Target, a metal-binding protein from Nitrospinaceae: MISETANVKHLPTERVSSSQMIQEAEALGSARAKVIPVHEITLGHWVRLRCQFGCSFFNQRHTCPTFTPTSDEMGDILLSYRRAMMVEASNSADVHALVLCLESRLREKGFFKAFGMGALPCDLCEVCTIESNCKYPDRARPTLQACGIDVSQTLLNIGWDFAVKFQPCTEGHTIGMVLLD

Starting design, a 64-residue minibinder: PSRRERDRAARRLAGRLFRRLRAVARAPDPDPDEIDRLIDALRRIYREFGLDDFIDEYLESYLR

Modelled complex:
């Protein structure tokens, strides 16, 4: 009675190859992508200092501190994951759009808790309504730094240190991440 | 111990092993026996996660 085709449309995410995910990221505008164990992600309490005393968007966006997870909270979140995909957007690509599209496509493949994180403060609204809930929670995504991620050290861990420009929060940044499974 | 406790312990151990593996592999004179032991330990942990193929492919960059 129950159709076999209905039961085979979801491949276990552990069996989805890194190559397939990397090819999709490149098709969407990544200059490069890499699937990594979450243990390559480095967190640091010091990262908060760059946001608080190095960025004009601190406390001004739902996607920035203090509305985002602390590094300790991010550490607990990462215990729910095993893999992440790092992406570097090409010069012609928007890293925010890239990680959102990847998140959506990965959810369609069974990565039901896939979650994208970008590089730049949110610009979905002219003025963020920080006294209330975000107006676009399905599209707003935090920056990696806002979640206490030490991006430079994480890139060194995965062997990308020579491709990365200096990245203060308010300058363009091409690195994104999608938490996978 | 509960499954949740074992999983948390395994994840923390994997993190320590990865940090050690990076340090050893990137030293000027890497000890290949220590690299092999660290890789074997990580493979064992990731077998519990169901990620054998992923971790084998990922750790190839640390092989001599």
């Amino acid at each position: 009675m129950i159709s076999e085709t209905a039961n085979v449309k979801h491949l276990p995410t552990e069996r989805v190859s890194s190559s397939q995910m990397i090819q999709e990221a490149e098709a969407l505008g990544s200059a490069r992508a890499k699937v990594i164990p979450v243990h390559e992600i480095t967190l640091g309490h010091w990262v908060r200092l760059r946001c608080q005393f190095g960025c004009s968007f601190f406390n001004q966006r739902h996607t920035c501190p203090t509305f985002t997870p602390t590094s300790d909270e991010m550490g607990d979140i990462l215990l729910s994951y095993r893999r992440a995909m790092m992406v570097e957007a090409s010069n012609s690509a928007d890293v925010h759009a890239l990680v959102l599209c990847l998140e959506s496509r990965l959810r369609e493949k069974g990565f039901f808790k896939a979650f994208g994180m970008g590089a730049l403060p949110c610009d979905l609204c002219e003025v963020c309504t920080i006294e209330s809930n975000c107006k676009y929670p399905d599209r707003a995504r935090p920056t990696l730094q806002a979640c206490g991620i030490d991006v430079s050290q994480t890139l060194l861990n995965i062997g990308w240190d020579f491709a990365v420009k200096f990245q203060p929060c308010t300058e363009g940044h091409t690195i994104g991440m999608v938490l996978l499974d | 111990p509960s499954r949740r406790e074992r999983d948390r312990a395994a994840r923390r151990l994997a993190g320590r092993l990865f940090r050690r593996l990076r340090a050893v592999a990137r030293a000027p004179d890497p000890d290949p026996d220590e690299i092999d032991r660290l890789i074997d330990a990580l493979r064992r942990i990731y077998r519990e996660f169901g990620l054998d193929d992923f971790i084998d492919e990922y750790l190839e960059s640390y092989l001599r």

The site spans the target's strand from K34 to P37 and the helical V38, H39 and E40 that follow it. It also takes in the stretch from D76 to R83 and a helical patch around N157. Every structure and binding change here is computed, not measured.

## Candidate 1

Problem: Binder Y62, in helix 3, only grazes target E40 and N157. Is the Y62I variant a weaker or stronger partner?

Solution: Apparently neither, by prediction. Isoleucine makes no lasting contact, suggesting that the tyrosine contributes little at this stage. The starting design remains the current lead.

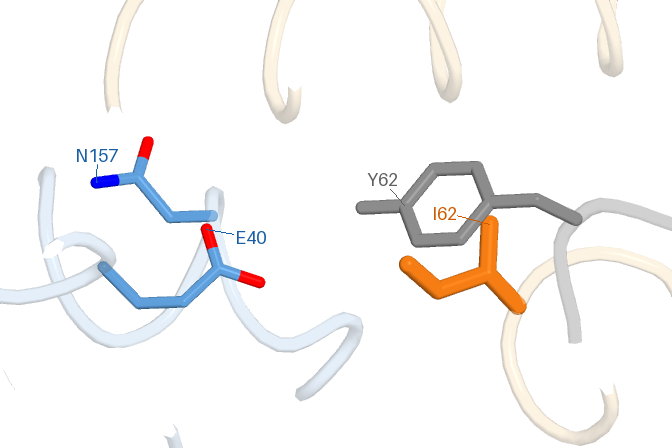
Y62I beside target E40 and N157, with the old side chain gray, the new one orange and target residues blue. Dashes in these pictures mark polar contacts in a single prediction; the text counts only contacts that most of the models share.

## Candidate 2

Problem: In helix 3, binder I55 brushes target P37, while Y58 rests on target I36, P37 and E40 and hydrogen-bonds to E40. What would you expect from I55T with Y58T?

Solution: Expect much weaker binding, with no reliable placement on the target. Small polar threonines probably leave the nonpolar patch uncovered, though neither edit is isolated.

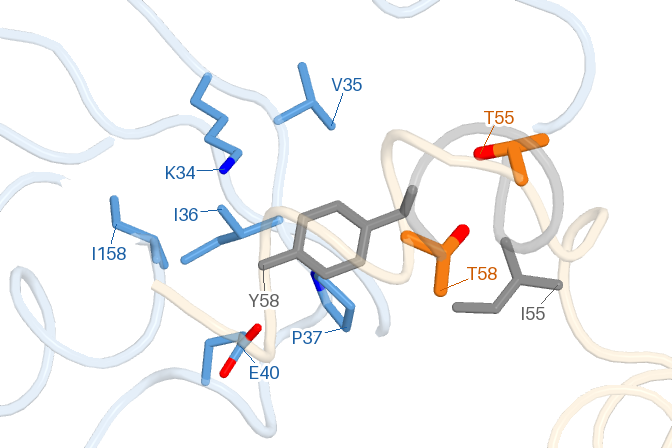
I55T and Y58T, laid onto the earlier pose, near target I36, P37 and E40.

## Candidate 3

Problem: Binder R22, in helix 1, forms a salt bridge with target E40, and both touches and hydrogen-bonds to target N157. R22K: keep or toss?

Solution: Toss; predicted binding worsens. Lysine keeps the salt bridge but loses N157. Arginine's broad, branched tip probably serves both partners better.

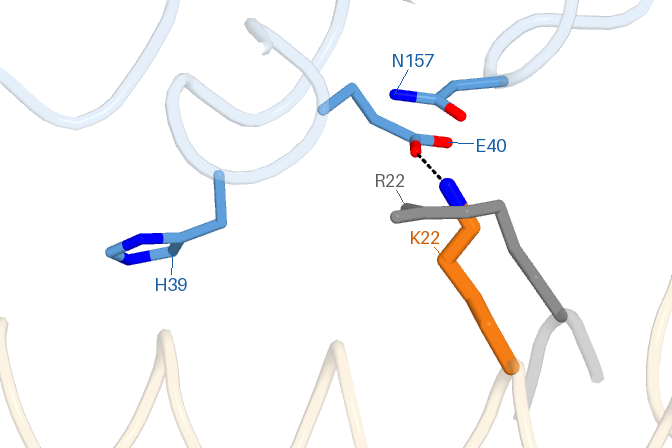
R22K with target H39, E40 and N157.

## Candidate 4

Problem: In helix 3, binder F54 lies against target V35, I36, P37 and R83, while E57 has no stable contact. Is F54E with E57F deleterious?

Solution: Yes, severely, in a prediction that finds no dependable pose. A charge on that largely nonpolar surface is the likely cost, but E57F may contribute.

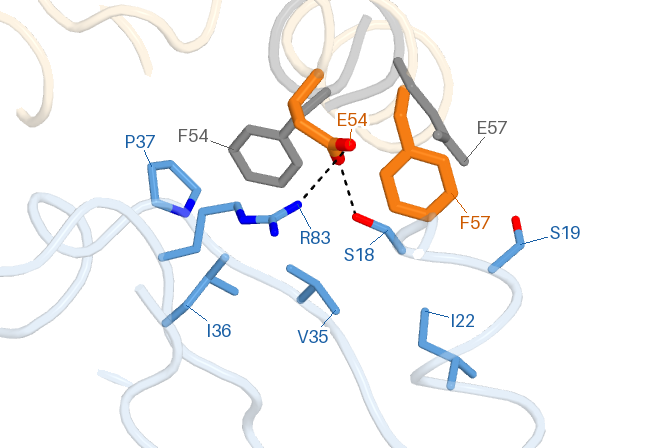
F54E and E57F near target V35, I36, P37 and R83.

## Candidate 5

Problem: Binder L51, in helix 3, nestles against target E14, R82 and R83. I need a binder at least as good as the current lead. Does L51F clear that bar?

Solution: No, it is predicted to fall far short. Phenylalanine retains only R82, the binder shifts, and its F18 leaves target P37. The ring seems too bulky here.

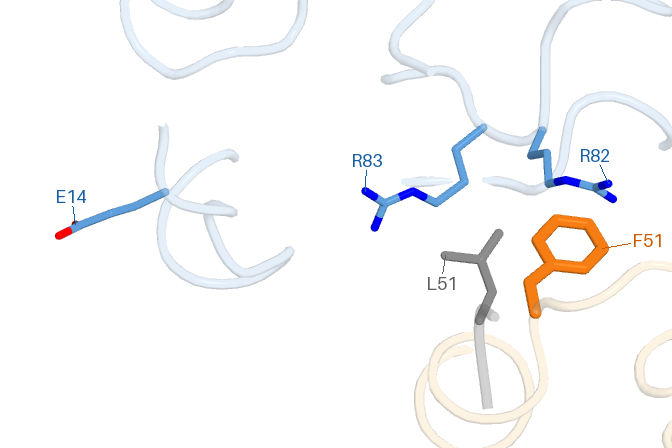
L51F with target E14, R82 and R83.

## Candidate 6

Problem: Binder Y46, in helix 2, lightly touches target P37, H39 and R82. Is the Y46R variant a weaker or stronger partner?

Solution: Much weaker, the model suggests, and its placement is uncertain. Such faint contacts hardly explain this. Arginine may repel target R82 or disturb the binder's own packing.

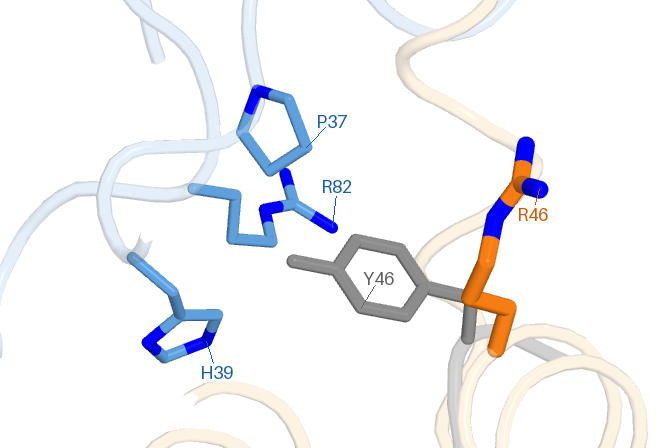
Y46R, laid onto the earlier pose, near target P37, H39 and R82.

## Candidate 7

Problem: Binder R11, in helix 1, leans on target L79 and hydrogen-bonds to the L79 and Y81 backbone, close to the like-charged R82. Binder Y58 covers target I36, P37 and E40. What would you expect from R11M with Y58M?

Solution: Expect weaker binding. M11 meets target V38, H39 and L79, while M58 keeps I36 and P37 but loses E40. The binder shifts, breaking its R22 salt bridge too. Lost polar anchors may be responsible, but the blame cannot be divided.

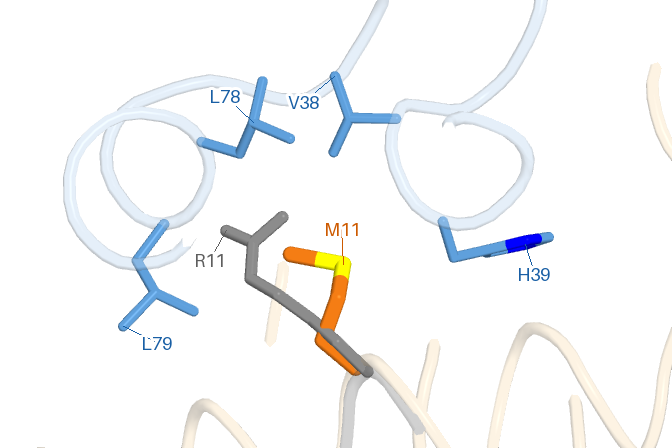
R11M, with the old binder laid onto the new pose, near target V38, H39, L78 and L79.

## Candidate 8

Problem: Binder R19, in helix 1, makes no persistent contact with the target. R19D: keep or toss?

Solution: Keep; predicted binding improves, making this the current lead. Aspartate does not engage the target either, but binder F18 and Y62 gain contacts with target E40, and R22 bonds to the target's H39 backbone. The effect is presumably indirect, perhaps from easing repulsion along an arginine-rich helix.

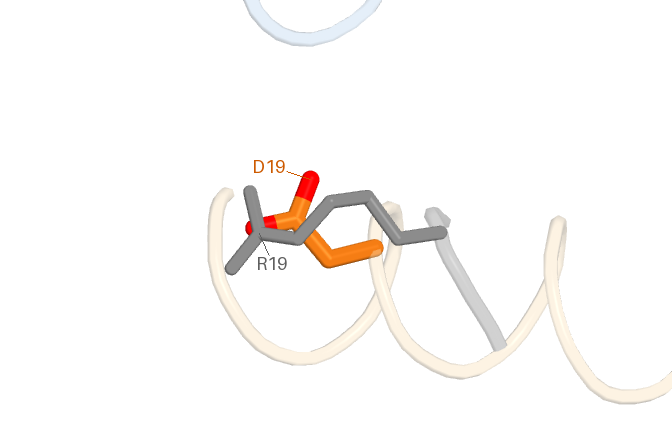
R19D, with no target residue close enough to be drawn.

## Candidate 9

Problem: Binder Y58 still lies across target I36 and P37 and hydrogen-bonds to E40. Is Y58D deleterious?

Solution: Yes, the predicted loss is large, and no trustworthy pose emerges. Aspartate probably both uncovers the nonpolar patch and repels E40.

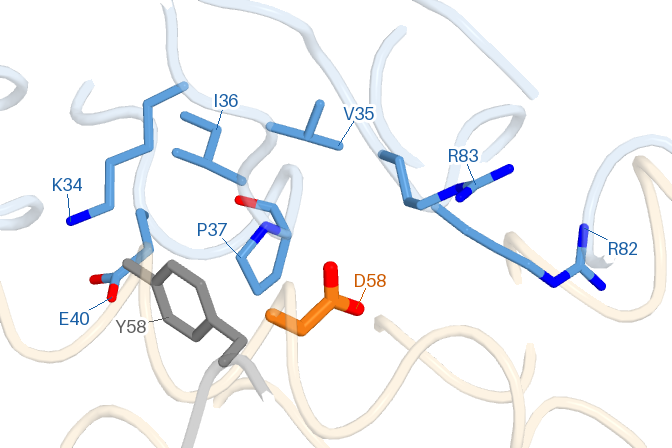
Y58D, laid onto the earlier pose, near target I36, P37 and E40.

## Candidate 10

Problem: Binder P1, at the chain's start, has no lasting contact. Binder R11 touches target L79 and S80 and bonds to the L79 backbone, near the positive R82 and K113. Does P1M with R11Y at least match the current lead?

Solution: Yes, it is predicted to surpass it, and both edits carry forward. Y11 settles against target H39, L78 and L79, while M1 stays unengaged. Removing a positive charge near R82 plausibly helps, although the edits are not separated.

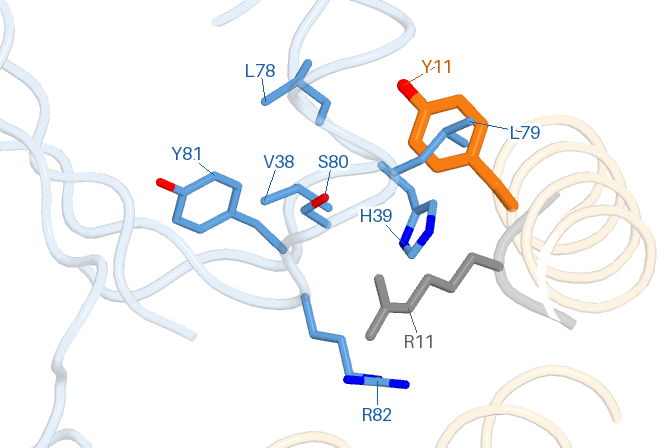
R11Y with target H39, L78, L79 and R82.

## Candidate 11

Problem: Binder D56, in helix 3, holds no steady contact, while Y58 touches target K34, I36, P37 and E40. Is the variant with D56P and Y58H a weaker or stronger partner?

Solution: Far weaker, it appears from the model, which cannot place it with confidence. Proline may break the helix, and histidine has less reach than tyrosine. Either could suffice.

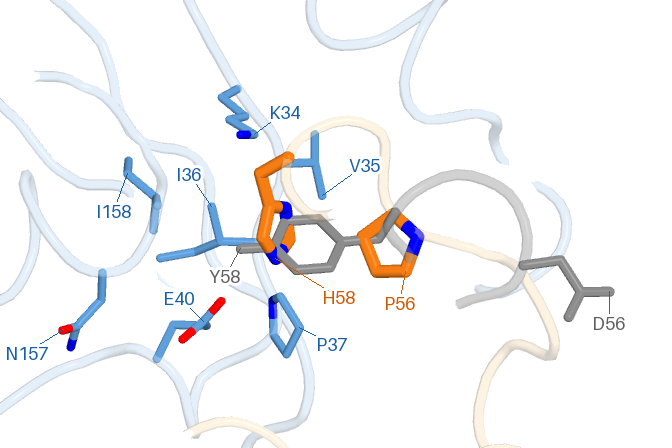
D56P and Y58H, laid onto the earlier pose, near target K34, I36, P37 and E40.

## Candidate 12

Problem: Binder Y11 sits against target H39, L78 and L79. What would you expect from Y11Q?

Solution: Expect stronger binding; this becomes the current lead. Q11 still touches H39 and L79, and adds hydrogen bonds to H39 and the target's Y81 backbone. Glutamine seems to offer polar bonding, as arginine did, without the unwelcome charge.

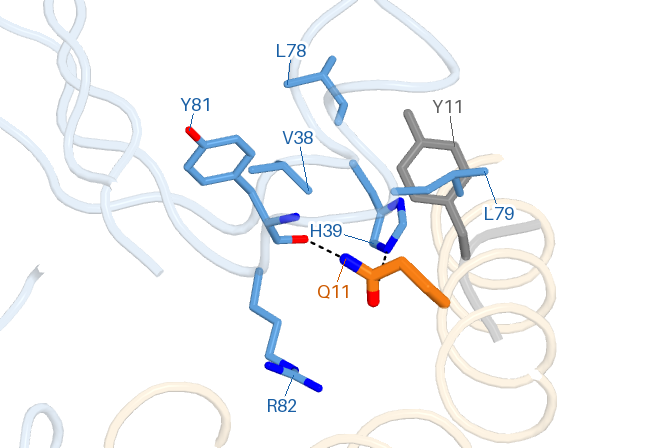
Y11Q with target H39, L79 and Y81.

## Candidate 13

Problem: Binder Y58 spans target I36, P37 and E40, while S61, further along helix 3, makes no regular contact. Y58D with S61Q: keep or toss?

Solution: Toss; predicted binding worsens sharply, with no credible pose. Y58D alone does the same in candidate 9, so it is the likely cause.

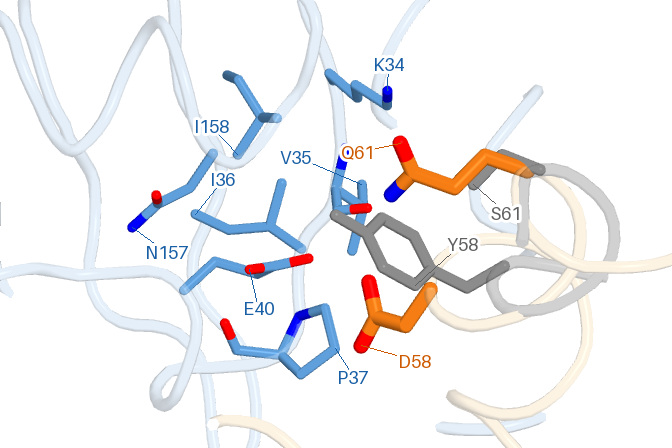
Y58D and S61Q, laid onto the earlier pose, near target K34, I36, P37 and E40.

## Candidate 14

Problem: Binder F18, in helix 1, presses against target P37, H39 and E40. Is F18M deleterious?

Solution: Yes, strongly so in the prediction. Methionine touches only H39, and binder Q11 loses its own hold on that residue. The flat ring probably seats the helix in a way a flexible chain cannot.

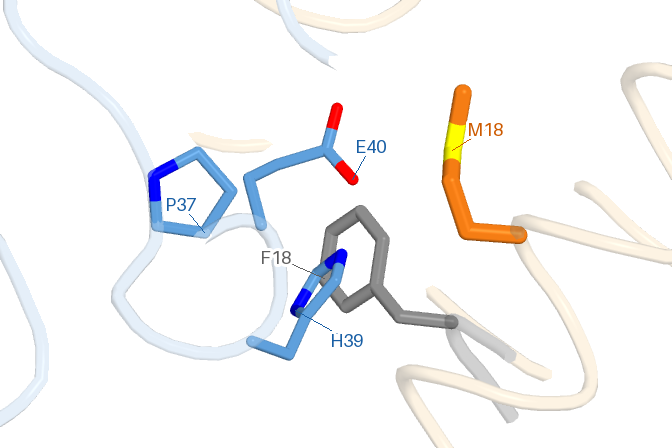
F18M with target P37, H39 and E40.

## Candidate 15

Problem: Neither binder R4, in helix 1, nor S61 keeps steady contact with the target. Does R4E with S61Q at least match the current lead?

Solution: Yes, it is predicted to roughly match it, and the lead stays unchanged. E4 remains free and Q61 just skims target K34. Binder F18 and Y62 lose contacts with target E40 at little apparent cost. Both edited positions seem peripheral.

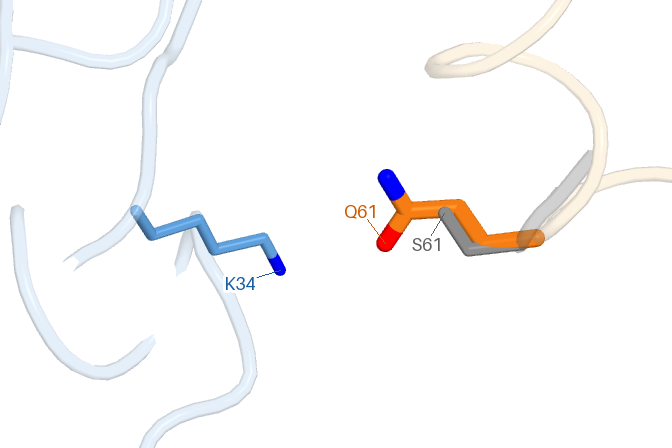
S61Q beside target K34.

## Candidate 16

Problem: Binder Y58 offers its ring to target I36 and P37 and its hydroxyl to E40. Is the Y58M variant a weaker or stronger partner?

Solution: Much weaker, by prediction. Methionine holds only P37, and binder F18 slips off target E40. Nonpolar character alone seems insufficient without tyrosine's breadth and hydrogen bond.

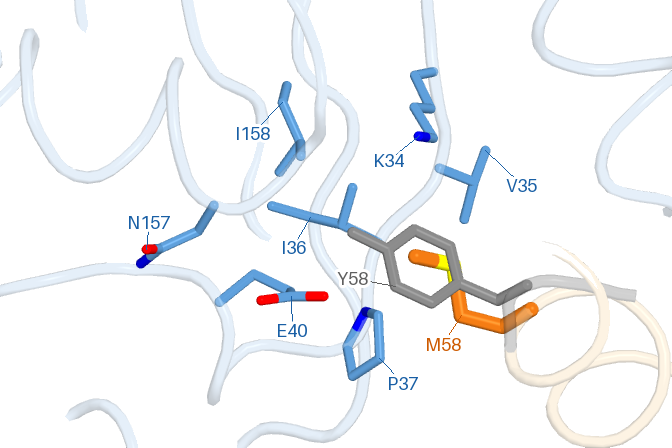
Y58M near target I36, P37 and E40.

## Candidate 17

Problem: Binder R22 now bonds to the target's H39 backbone, pairs with E40 and touches N157. What would you expect from R22H?

Solution: Expect weaker binding. Histidine hydrogen-bonds to E40 and still touches N157, but the salt bridge and backbone bond disappear. With the lysine result, this suggests that the position needs both arginine's charge and its shape.

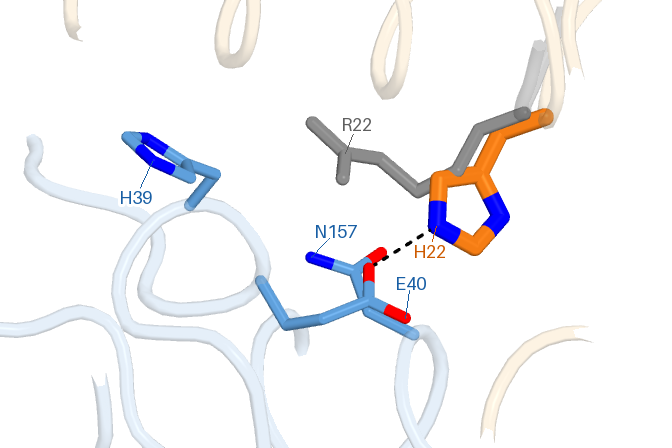
R22H with target H39, E40 and N157.

## Candidate 18

Problem: Binder A25, in helix 1, has no sustained contact, while Y58 lies on target I36, P37 and E40. A25S with Y58D: keep or toss?

Solution: Toss; predicted binding drops steeply, and the pose is unresolved. Y58D again probably accounts for it, so little is learned about A25S.

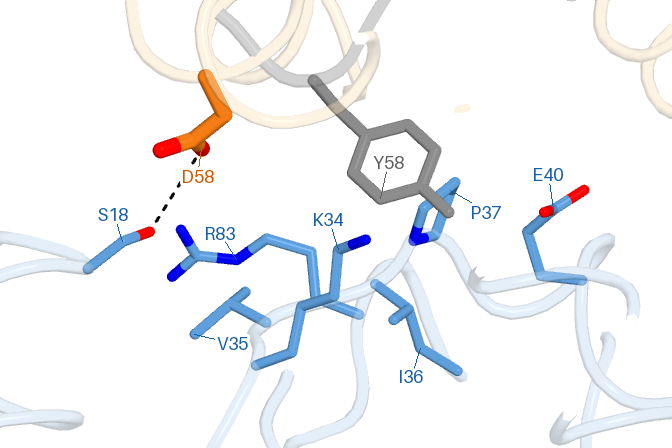
A25S and Y58D's variant in close-up at Y58D, near target I36, P37 and E40.

## What the target wants

The best design overall is candidate 12, which carries P1M, R11Q and R19D and is predicted to bind far better than the start.

Its sequence: MSRRERDRAAQRLAGRLFDRLRAVARAPDPDPDEIDRLIDALRRIYREFGLDDFIDEYLESYLR

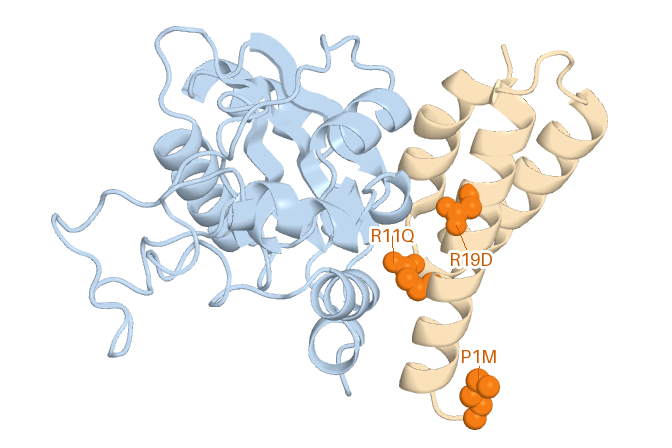
The final complex, with the target pale blue, the binder pale orange and side chains that differ from the start as orange spheres.

The predictions favor aromatic cover over the target's V35 to E40 stretch, supplied by binder F18, F54 and Y58. Tyrosine at 58 also hydrogen-bonds to target E40, and methionine is a poor substitute at either 18 or 58.

Around that core, they favor neutral, polar glutamine at binder position 11, facing target H39 and the Y81 backbone, and arginine at 22, reaching target H39, E40 and N157. Leucine suits position 51, beside target R82 and R83. Away from the contact surface, aspartate is preferred to arginine at 19.

They argue against acidic side chains at binder 58 and probably 54, a bulky ring at 51, and arginine at 46 or 11, both near target R82.